The target is a DUF6415 family natural product biosynthesis protein from Streptomyces tendae.

Target sequence: MRETASLLLAPDAETPSPERLEILHLTLTGMVHVAIPEIEVASGKLPKDDIPRACALACVGEARMRLRLPSGETFEKQLALTTKLARSVRALADHCQTLGCAS

Starting nanobody, numbered sequentially along the chain: QVQLVESGGGLVQAGGSLRLSCAVSGRTSSIYLDGWFRQAPGKEREFVAGIRRKTKKTYVADSAKGRFTISRDNAKNSVYLQMDSLKPEDTALYYCAAYADDSDDDSSYPYPIVYWGQGTQVTVSS

Predicted starting complex, target first:
Amino acid sequence: MRETASLLLAPDAETPSPERLEILHLTLTGMVHVAIPEIEVASGKLPKDDIPRACALACVGEARMRLRLPSGETFEKQLALTTKLARSVRALADHCQTLGCAS
Amino acid sequence: QVQLVESGGGLVQAGGSLRLSCAVSGRTSSIYLDGWFRQAPGKEREFVAGIRRKTKKTYVADSAKGRFTISRDNAKNSVYLQMDSLKPEDTALYYCAAYADDSDDDSSYPYPIVYWGQGTQVTVSS
């Protein structure tokens, strides 16, 4: 998750080719769908007023909203959308670590 | 709902070949892409290959380019990964994936849901 997100988010990240951007978007989408159930299971073990739980579930909501965004009309717009998704994937990984997700 | 069942994994020597199969069943009309991911111990799940249902455009990760081929049999609702020139680095649990549009009746914006199989183990010995 973090390693894949770093392909777009690292300070020295190179701009991907259009084909690599499509693969990155597919990969990041898949990672969101792996992380969401893990966070939901871990959150279900915590009190409903637990602050880390609330933050993790808010991150899940943001990631789901970003999946609903339409594909960019240009390479630059699609790169921006995919970069937002990469930020969500990195945040989901952080929340998984905080909650003690299995993966 | 969508169900995915992988098969075809096993133990093979380096340089050998395997063909993975994924039977896709259930509410399959909303699926727009079928794919394969893999996960080695201690590593994150990574994309291997994908195929779009409408255009049949294929995507292959750089690590597998020229060695792996994805294909689809529409009549059998099955997706295949032909793996040639296998290397020990290809050892992983291989997952079939289906990308589906979670639109109600008439959505202008796709909402991708990804369905996963349980995985099939591929082990490549040196």

All structures and binding effects described here are computed, not measured.

## Mutant 1: positions 59 and 111

What happens when the binder has lysine in place of Tyr59, in CDR2, and aspartate in place of Tyr111, in CDR3?

Result: Predicted affinity decreases sharply. In the parent sequence, Tyr59 hydrogen-bonds to target Glu22 and rests against it and Ile23, while Tyr111 lies against target Arg64, Leu67 and Arg68. The new charges look complementary, yet the mutant has no reliable pose. Lost aromatic surface may be the reason, though the two mutations cannot be judged separately.

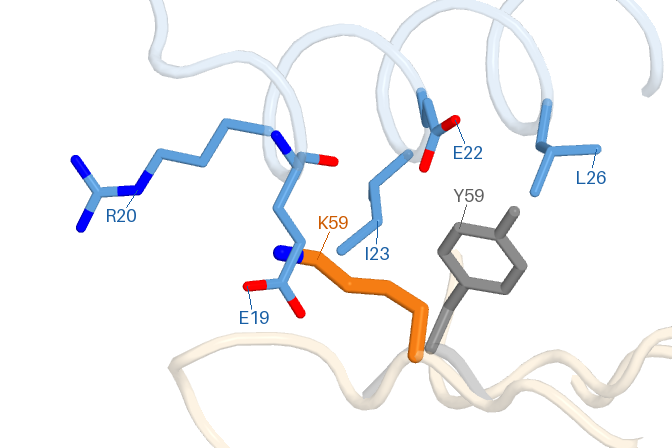
Lysine in place of Tyr59, overlaid on the parent's pose near target Glu22 and Ile23, with the old side chain gray, the new one orange and target residues blue. Each close-up shows one of several predicted models, with close polar atoms joined by dashes; the discussion ignores those that don't recur across predictions.

## Mutant 2: position 99

How does the binder respond to isoleucine in place of Tyr99, in CDR3?

Result: The mutation is predicted to destabilize the complex severely. Tyr99 lies against Leu26 and Thr29 on a target helix and hydrogen-bonds to the Leu26 backbone. With isoleucine, the binder cannot be placed with confidence. A shorter, branched side chain with no hydroxyl probably cannot do both jobs.

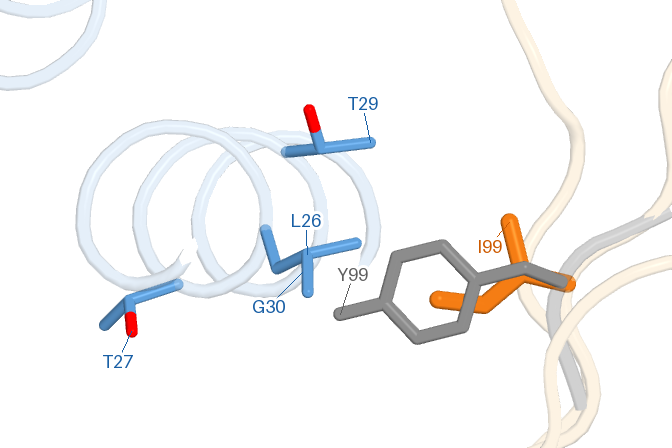
Isoleucine in place of Tyr99, overlaid on the parent's pose beside target Leu26, Thr27, Thr29 and Gly30.

## Mutant 3: position 109

What is the effect of leucine in place of Tyr109, further along CDR3?

Result: Predicted affinity increases, and this mutant becomes the parent sequence. Tyrosine and leucine both only graze target Arg68. Elsewhere, binder Arg45 loses contact with target Val34, and binder Tyr111 with target Leu67. These contacts do not explain the gain.

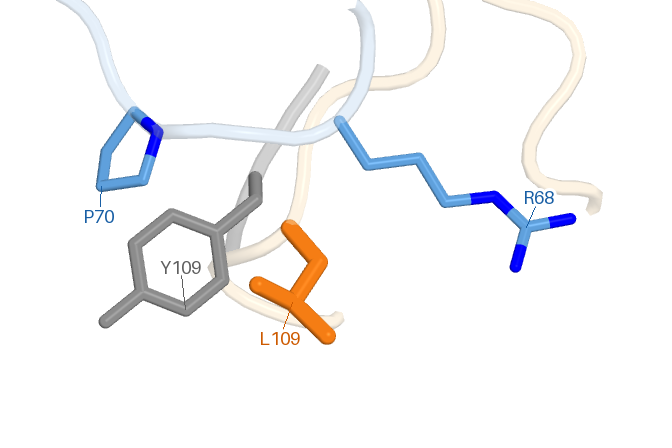
Leucine in place of Tyr109, near target Arg68 and Pro70.

## Mutant 4: positions 111 and 112

How does CDR3 fare with methionine in place of Tyr111 and threonine in place of Pro112?

Result: The pair is expected to enhance affinity, and both mutations join Leu109 in the parent sequence. Tyr111 lies against target Arg68, whereas the flexible Met111 reaches Leu67 as well. Thr112 keeps proline's contact with target Thr29 and its backbone hydrogen bond to His33, and trades packing against Leu67 for a backbone-to-backbone hydrogen bond with it. Proline has no amide hydrogen to donate, which plausibly explains the new bond. Either mutation, or both, could supply the gain.

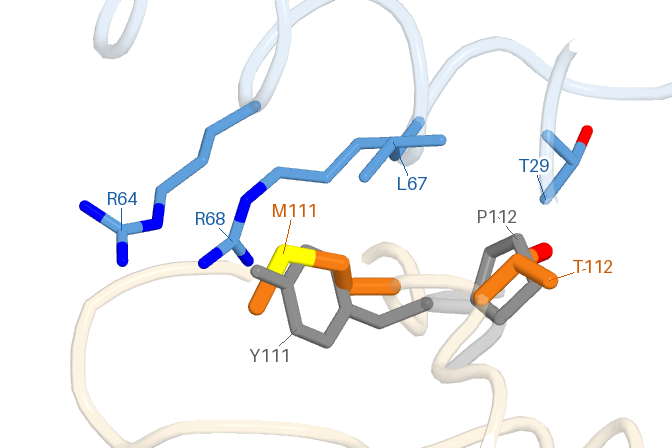
Methionine in place of Tyr111 and threonine in place of Pro112, with target Thr29, Arg64, Leu67 and Arg68.

## Mutant 5: positions 99 and 112

What follows from proline in place of both Tyr99 and Thr112?

Result: The predicted effect is strongly negative. No dependable pose emerges. Proline cannot reproduce the hydroxyl bond from Tyr99 to target Leu26, and at 112 it removes the amide hydrogen that probably bonds to target Leu67. The starting binder docks with Pro112, so position 99 is the likelier cause.

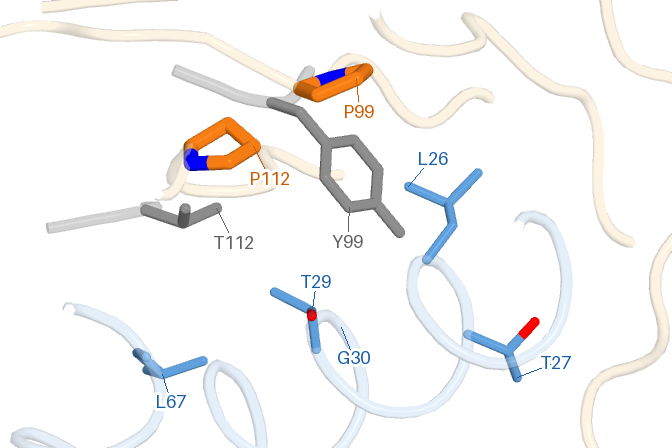
Proline in place of Tyr99 and Thr112, with target Leu26, Thr29, Gly30 and Leu67.

## Mutant 6: position 99

With Leu109, Met111 and Thr112 present, what does isoleucine in place of Tyr99 do?

Result: This mutant is far inferior by the score. Once more, the modelled binder has no trustworthy position. The changes later in CDR3 apparently cannot make up for the hold that Tyr99 has on target Leu26 and Thr29.

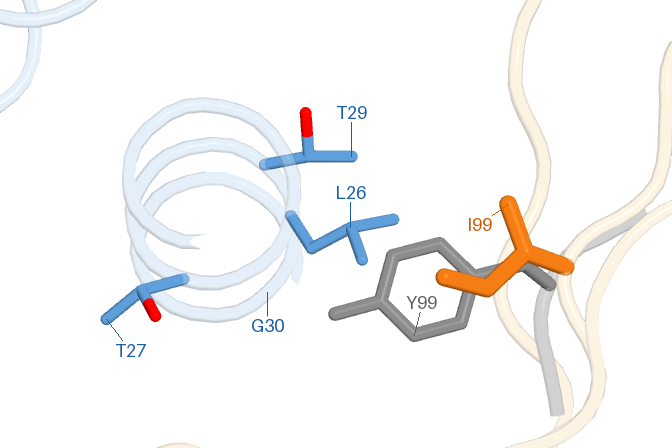
Isoleucine in place of Tyr99, with target Leu26, Thr27, Thr29 and Gly30.

## Mutant 7: positions 110 and 111

What comes of tyrosine in place of both Pro110 and Met111?

Result: Predicted affinity decreases. Tyr110, like proline, only brushes target Leu67 and Arg68, while Tyr111 keeps methionine's contact with Arg68 but misses Leu67. Binder Ile113 also loses target His33, and binder Val114 loses target Gly30. The two rings may shift this stretch of the loop, though neither is tested alone.

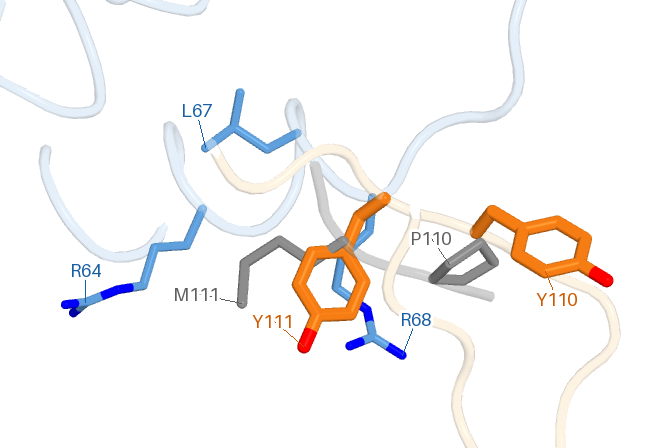
Tyrosine in place of Pro110 and Met111, near target Arg64, Leu67 and Arg68.

## Mutant 8: position 99

How does leucine in place of Tyr99 compare with the parent sequence?

Result: A large decrease in affinity is predicted. The binder's placement becomes uncertain, just as with isoleucine. Leucine branches further from the backbone, so branching position is unlikely to be the issue. Both lack the ring that meets target Leu26 and Thr29 and the hydroxyl that reaches the target backbone.

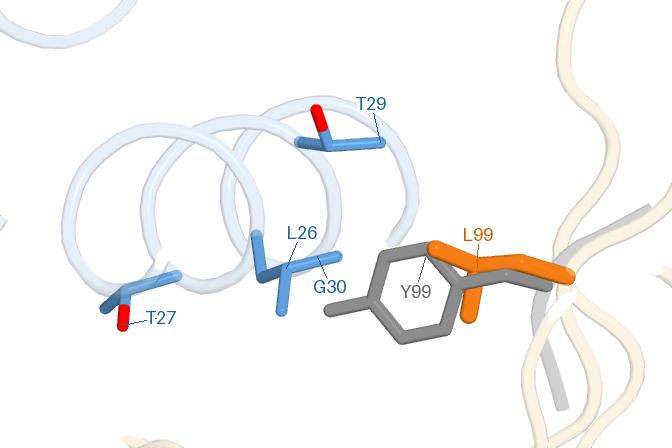
Leucine in place of Tyr99, with target Leu26, Thr27, Thr29 and Gly30.

## Mutant 9: positions 104 and 112

What is predicted for glutamate in place of Asp104 and tryptophan in place of Thr112, both in CDR3?

Result: Together they are expected to reduce affinity greatly. Asp104 forms a salt bridge with target Arg68, but Glu104 finds no lasting partner. Trp112 keeps the backbone bonds to target His33 and Leu67, packs against Leu67 and bonds to the Leu69 backbone, yet leaves Thr29. Binder Pro110 gains contact with target Arg68, while binder Met111 and Ile113 lose target Leu67 and His33, respectively. The bulky indole may win its contacts at its neighbors' expense, although the lost salt bridge could also contribute.

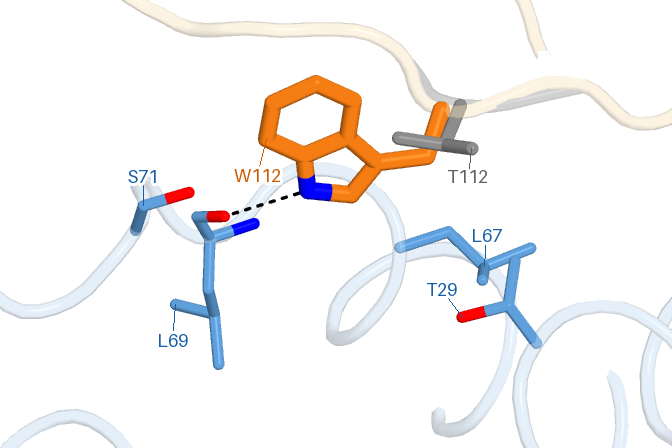
Tryptophan in place of Thr112, with target Thr29, Leu67, Leu69 and Ser71.

## Mutant 10: positions 99 and 112

How does the binder fare with tryptophan in place of Tyr99 and aspartate in place of Thr112?

Result: The mutant is inferior by the score. It also docks differently. Position 99 moves from target Leu26 and Thr29 to Ala54 and Ala58, bonding to the Ala54 backbone. Position 112 leaves target Thr29, His33 and Leu67 for a salt bridge with Arg53 and contact with Leu57. These interactions belong to another pose and do not add to the original interface.

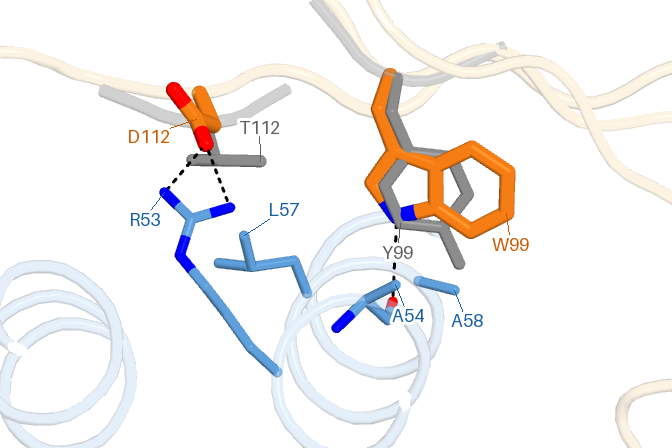
Tryptophan in place of Tyr99 and aspartate in place of Thr112, with the parent overlaid on the mutant's pose near target Arg53, Ala54, Leu57 and Ala58.

## Mutant 11: position 104

What does glutamine in place of Asp104 do?

Result: Predicted affinity is essentially unchanged, and the parent sequence stays. The salt bridge to target Arg68 disappears, and neutral Gln104 makes no persistent contact. The bridge therefore seems to contribute little, as is common for charge pairs exposed to water. This points to Trp112 as the likelier problem in mutant 9.

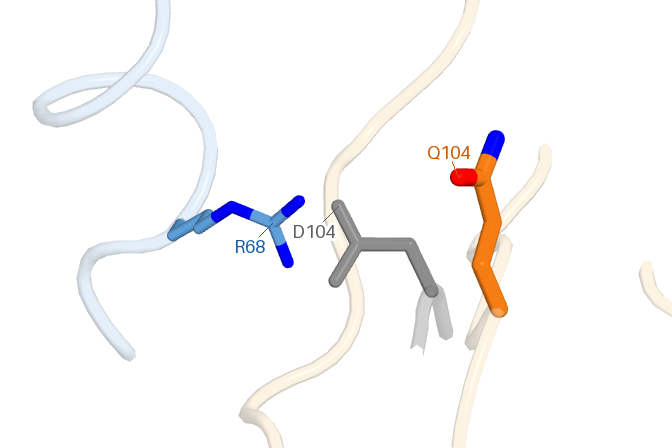
Glutamine in place of Asp104, near target Arg68.

## Mutant 12: positions 112 and 114

What happens in CDR3 with tyrosine in place of Thr112 and leucine in place of Val114?

Result: The pair is predicted to destabilize the complex strongly. In the parent sequence, Thr112 sits against target Thr29, with backbone bonds to His33 and Leu67, and Val114 fits against target Thr29, Gly30 and His33. The mutant yields no credible pose. Enlarging two residues so close to the helix may crowd it, but their separate effects are unknown.

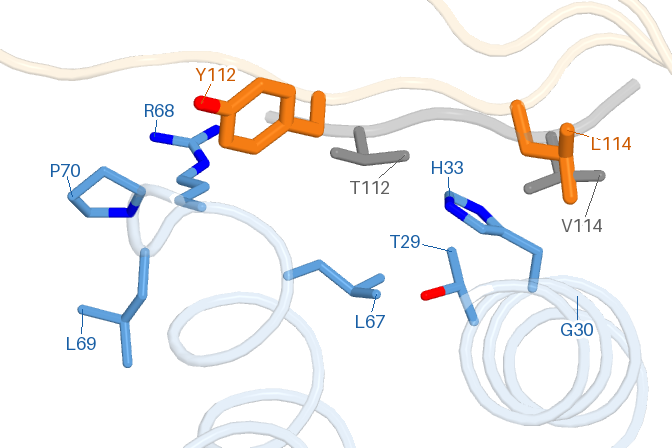
Tyrosine in place of Thr112 and leucine in place of Val114, with target Thr29, Gly30, His33 and Leu67.

## Mutant 13: positions 99 and 111

What is the outcome of isoleucine in place of Tyr99 together with serine in place of Met111?

Result: Predicted affinity decreases steeply. The model cannot settle on a pose. Serine is probably too short to cover target Leu67 and Arg68 as methionine does. However, removing Tyr99 from target Leu26 and Thr29 already causes a large predicted loss in mutant 6, so little can be learned here about serine.

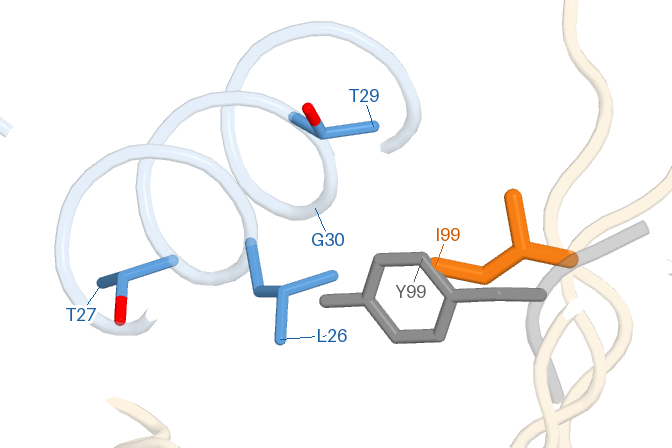
Isoleucine in place of Tyr99, with target Leu26, Thr27, Thr29 and Gly30.

## Mutant 14: position 99

What does tryptophan in place of Tyr99 do on its own?

Result: The predicted effect is negative. The pose changes, with Trp99 lying against target Ala54 and bonding to its backbone, away from Leu26 and Thr29. Tryptophan alone is thus enough to relocate the modelled binder, without the aspartate of mutant 10. It is aromatic and can donate a hydrogen bond, but its shape and donor position seem unsuited to tyrosine's site.

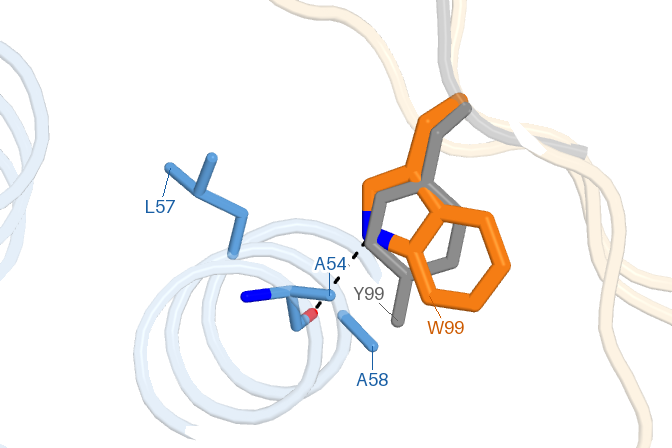
Tryptophan in place of Tyr99, with the parent overlaid on the mutant's pose near target Ala54, Leu57 and Ala58.

## Mutant 15: positions 110 and 112

How do leucine in place of Pro110 and asparagine in place of Thr112 affect the complex?

Result: This mutant is superior by the score and becomes the parent sequence. Pro110 skims target Leu67 and Arg68, and Leu110 skims only Arg68. Asn112, compact and neutral like threonine, preserves the contact with target Thr29 and the backbone bonds to His33 and Leu67. The contacts reveal neither why the prediction improves nor which mutation is responsible.

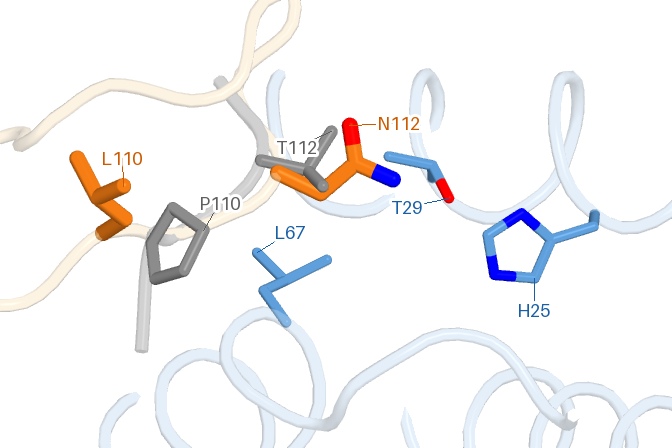
Leucine in place of Pro110 and asparagine in place of Thr112, with target His25, Thr29 and Leu67.

## Mutant 16: positions 99 and 112

What follows from phenylalanine in place of Tyr99 and isoleucine in place of Asn112?

Result: The mutations are expected to reduce affinity sharply. No convincing pose remains. Phenylalanine keeps the ring but lacks the hydroxyl that bonds to target Leu26, while isoleucine puts a branched hydrocarbon where asparagine meets target Thr29. The outcome fits a need for the hydroxyl, but Ile112 could also be responsible.

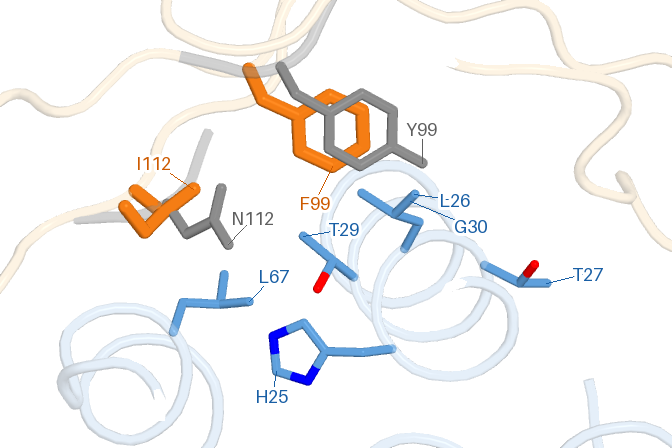
Phenylalanine in place of Tyr99 and isoleucine in place of Asn112, with target His25, Leu26, Thr29 and Leu67.

## What the predictions favor

The best design is mutant 15, carrying Leu109, Leu110, Met111 and Asn112. It has a confidently modelled interface and is far superior to the starting nanobody by the score.

Final sequence: QVQLVESGGGLVQAGGSLRLSCAVSGRTSSIYLDGWFRQAPGKEREFVAGIRRKTKKTYVADSAKGRFTISRDNAKNSVYLQMDSLKPEDTALYYCAAYADDSDDDSSLLMNIVYWGQGTQVTVSS

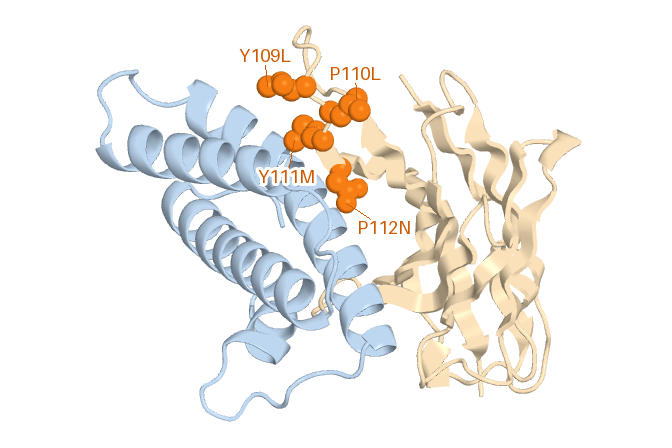
The final complex, with the target pale blue, the binder pale orange and the side chains that differ from the start as orange spheres.

The clearest preference is for tyrosine at binder position 99, with its ring against target Leu26 and Thr29 and its hydroxyl bonded to the Leu26 backbone. Isoleucine, leucine and tryptophan each lower predicted affinity on their own.

Further along CDR3, the predictions favor leucine at 109 and flexible methionine at 111, which ends up against target Arg64, Leu67 and Arg68. Position 112 appears to suit a compact, neutral, polar residue that touches target Thr29 while its backbone bonds to His33 and Leu67. The evidence for 110, 111 and 112 comes only from paired mutations. Binder Ile113, Val114 and Trp116 supply hydrophobic packing along target Thr29, Gly30, His33 and Val34.

Outside CDR3, binder Arg52, Lys57 and Tyr59 offer positive charges and a hydrogen bond to target Glu22. Binder Leu33, Phe37 and Phe47 cover target Leu26, Thr27 and Ile23, and binder Glu44 bonds to the backbone of the target's N-terminus. None of these is tested alone. The salt bridge from binder Asp104, made with target Arg64 in the final model, may be dispensable.

The predictions argue against replacing Tyr99 and, more tentatively, against putting large rings at 110 to 112 or trading interface tyrosines for charged residues merely because an opposite charge lies nearby.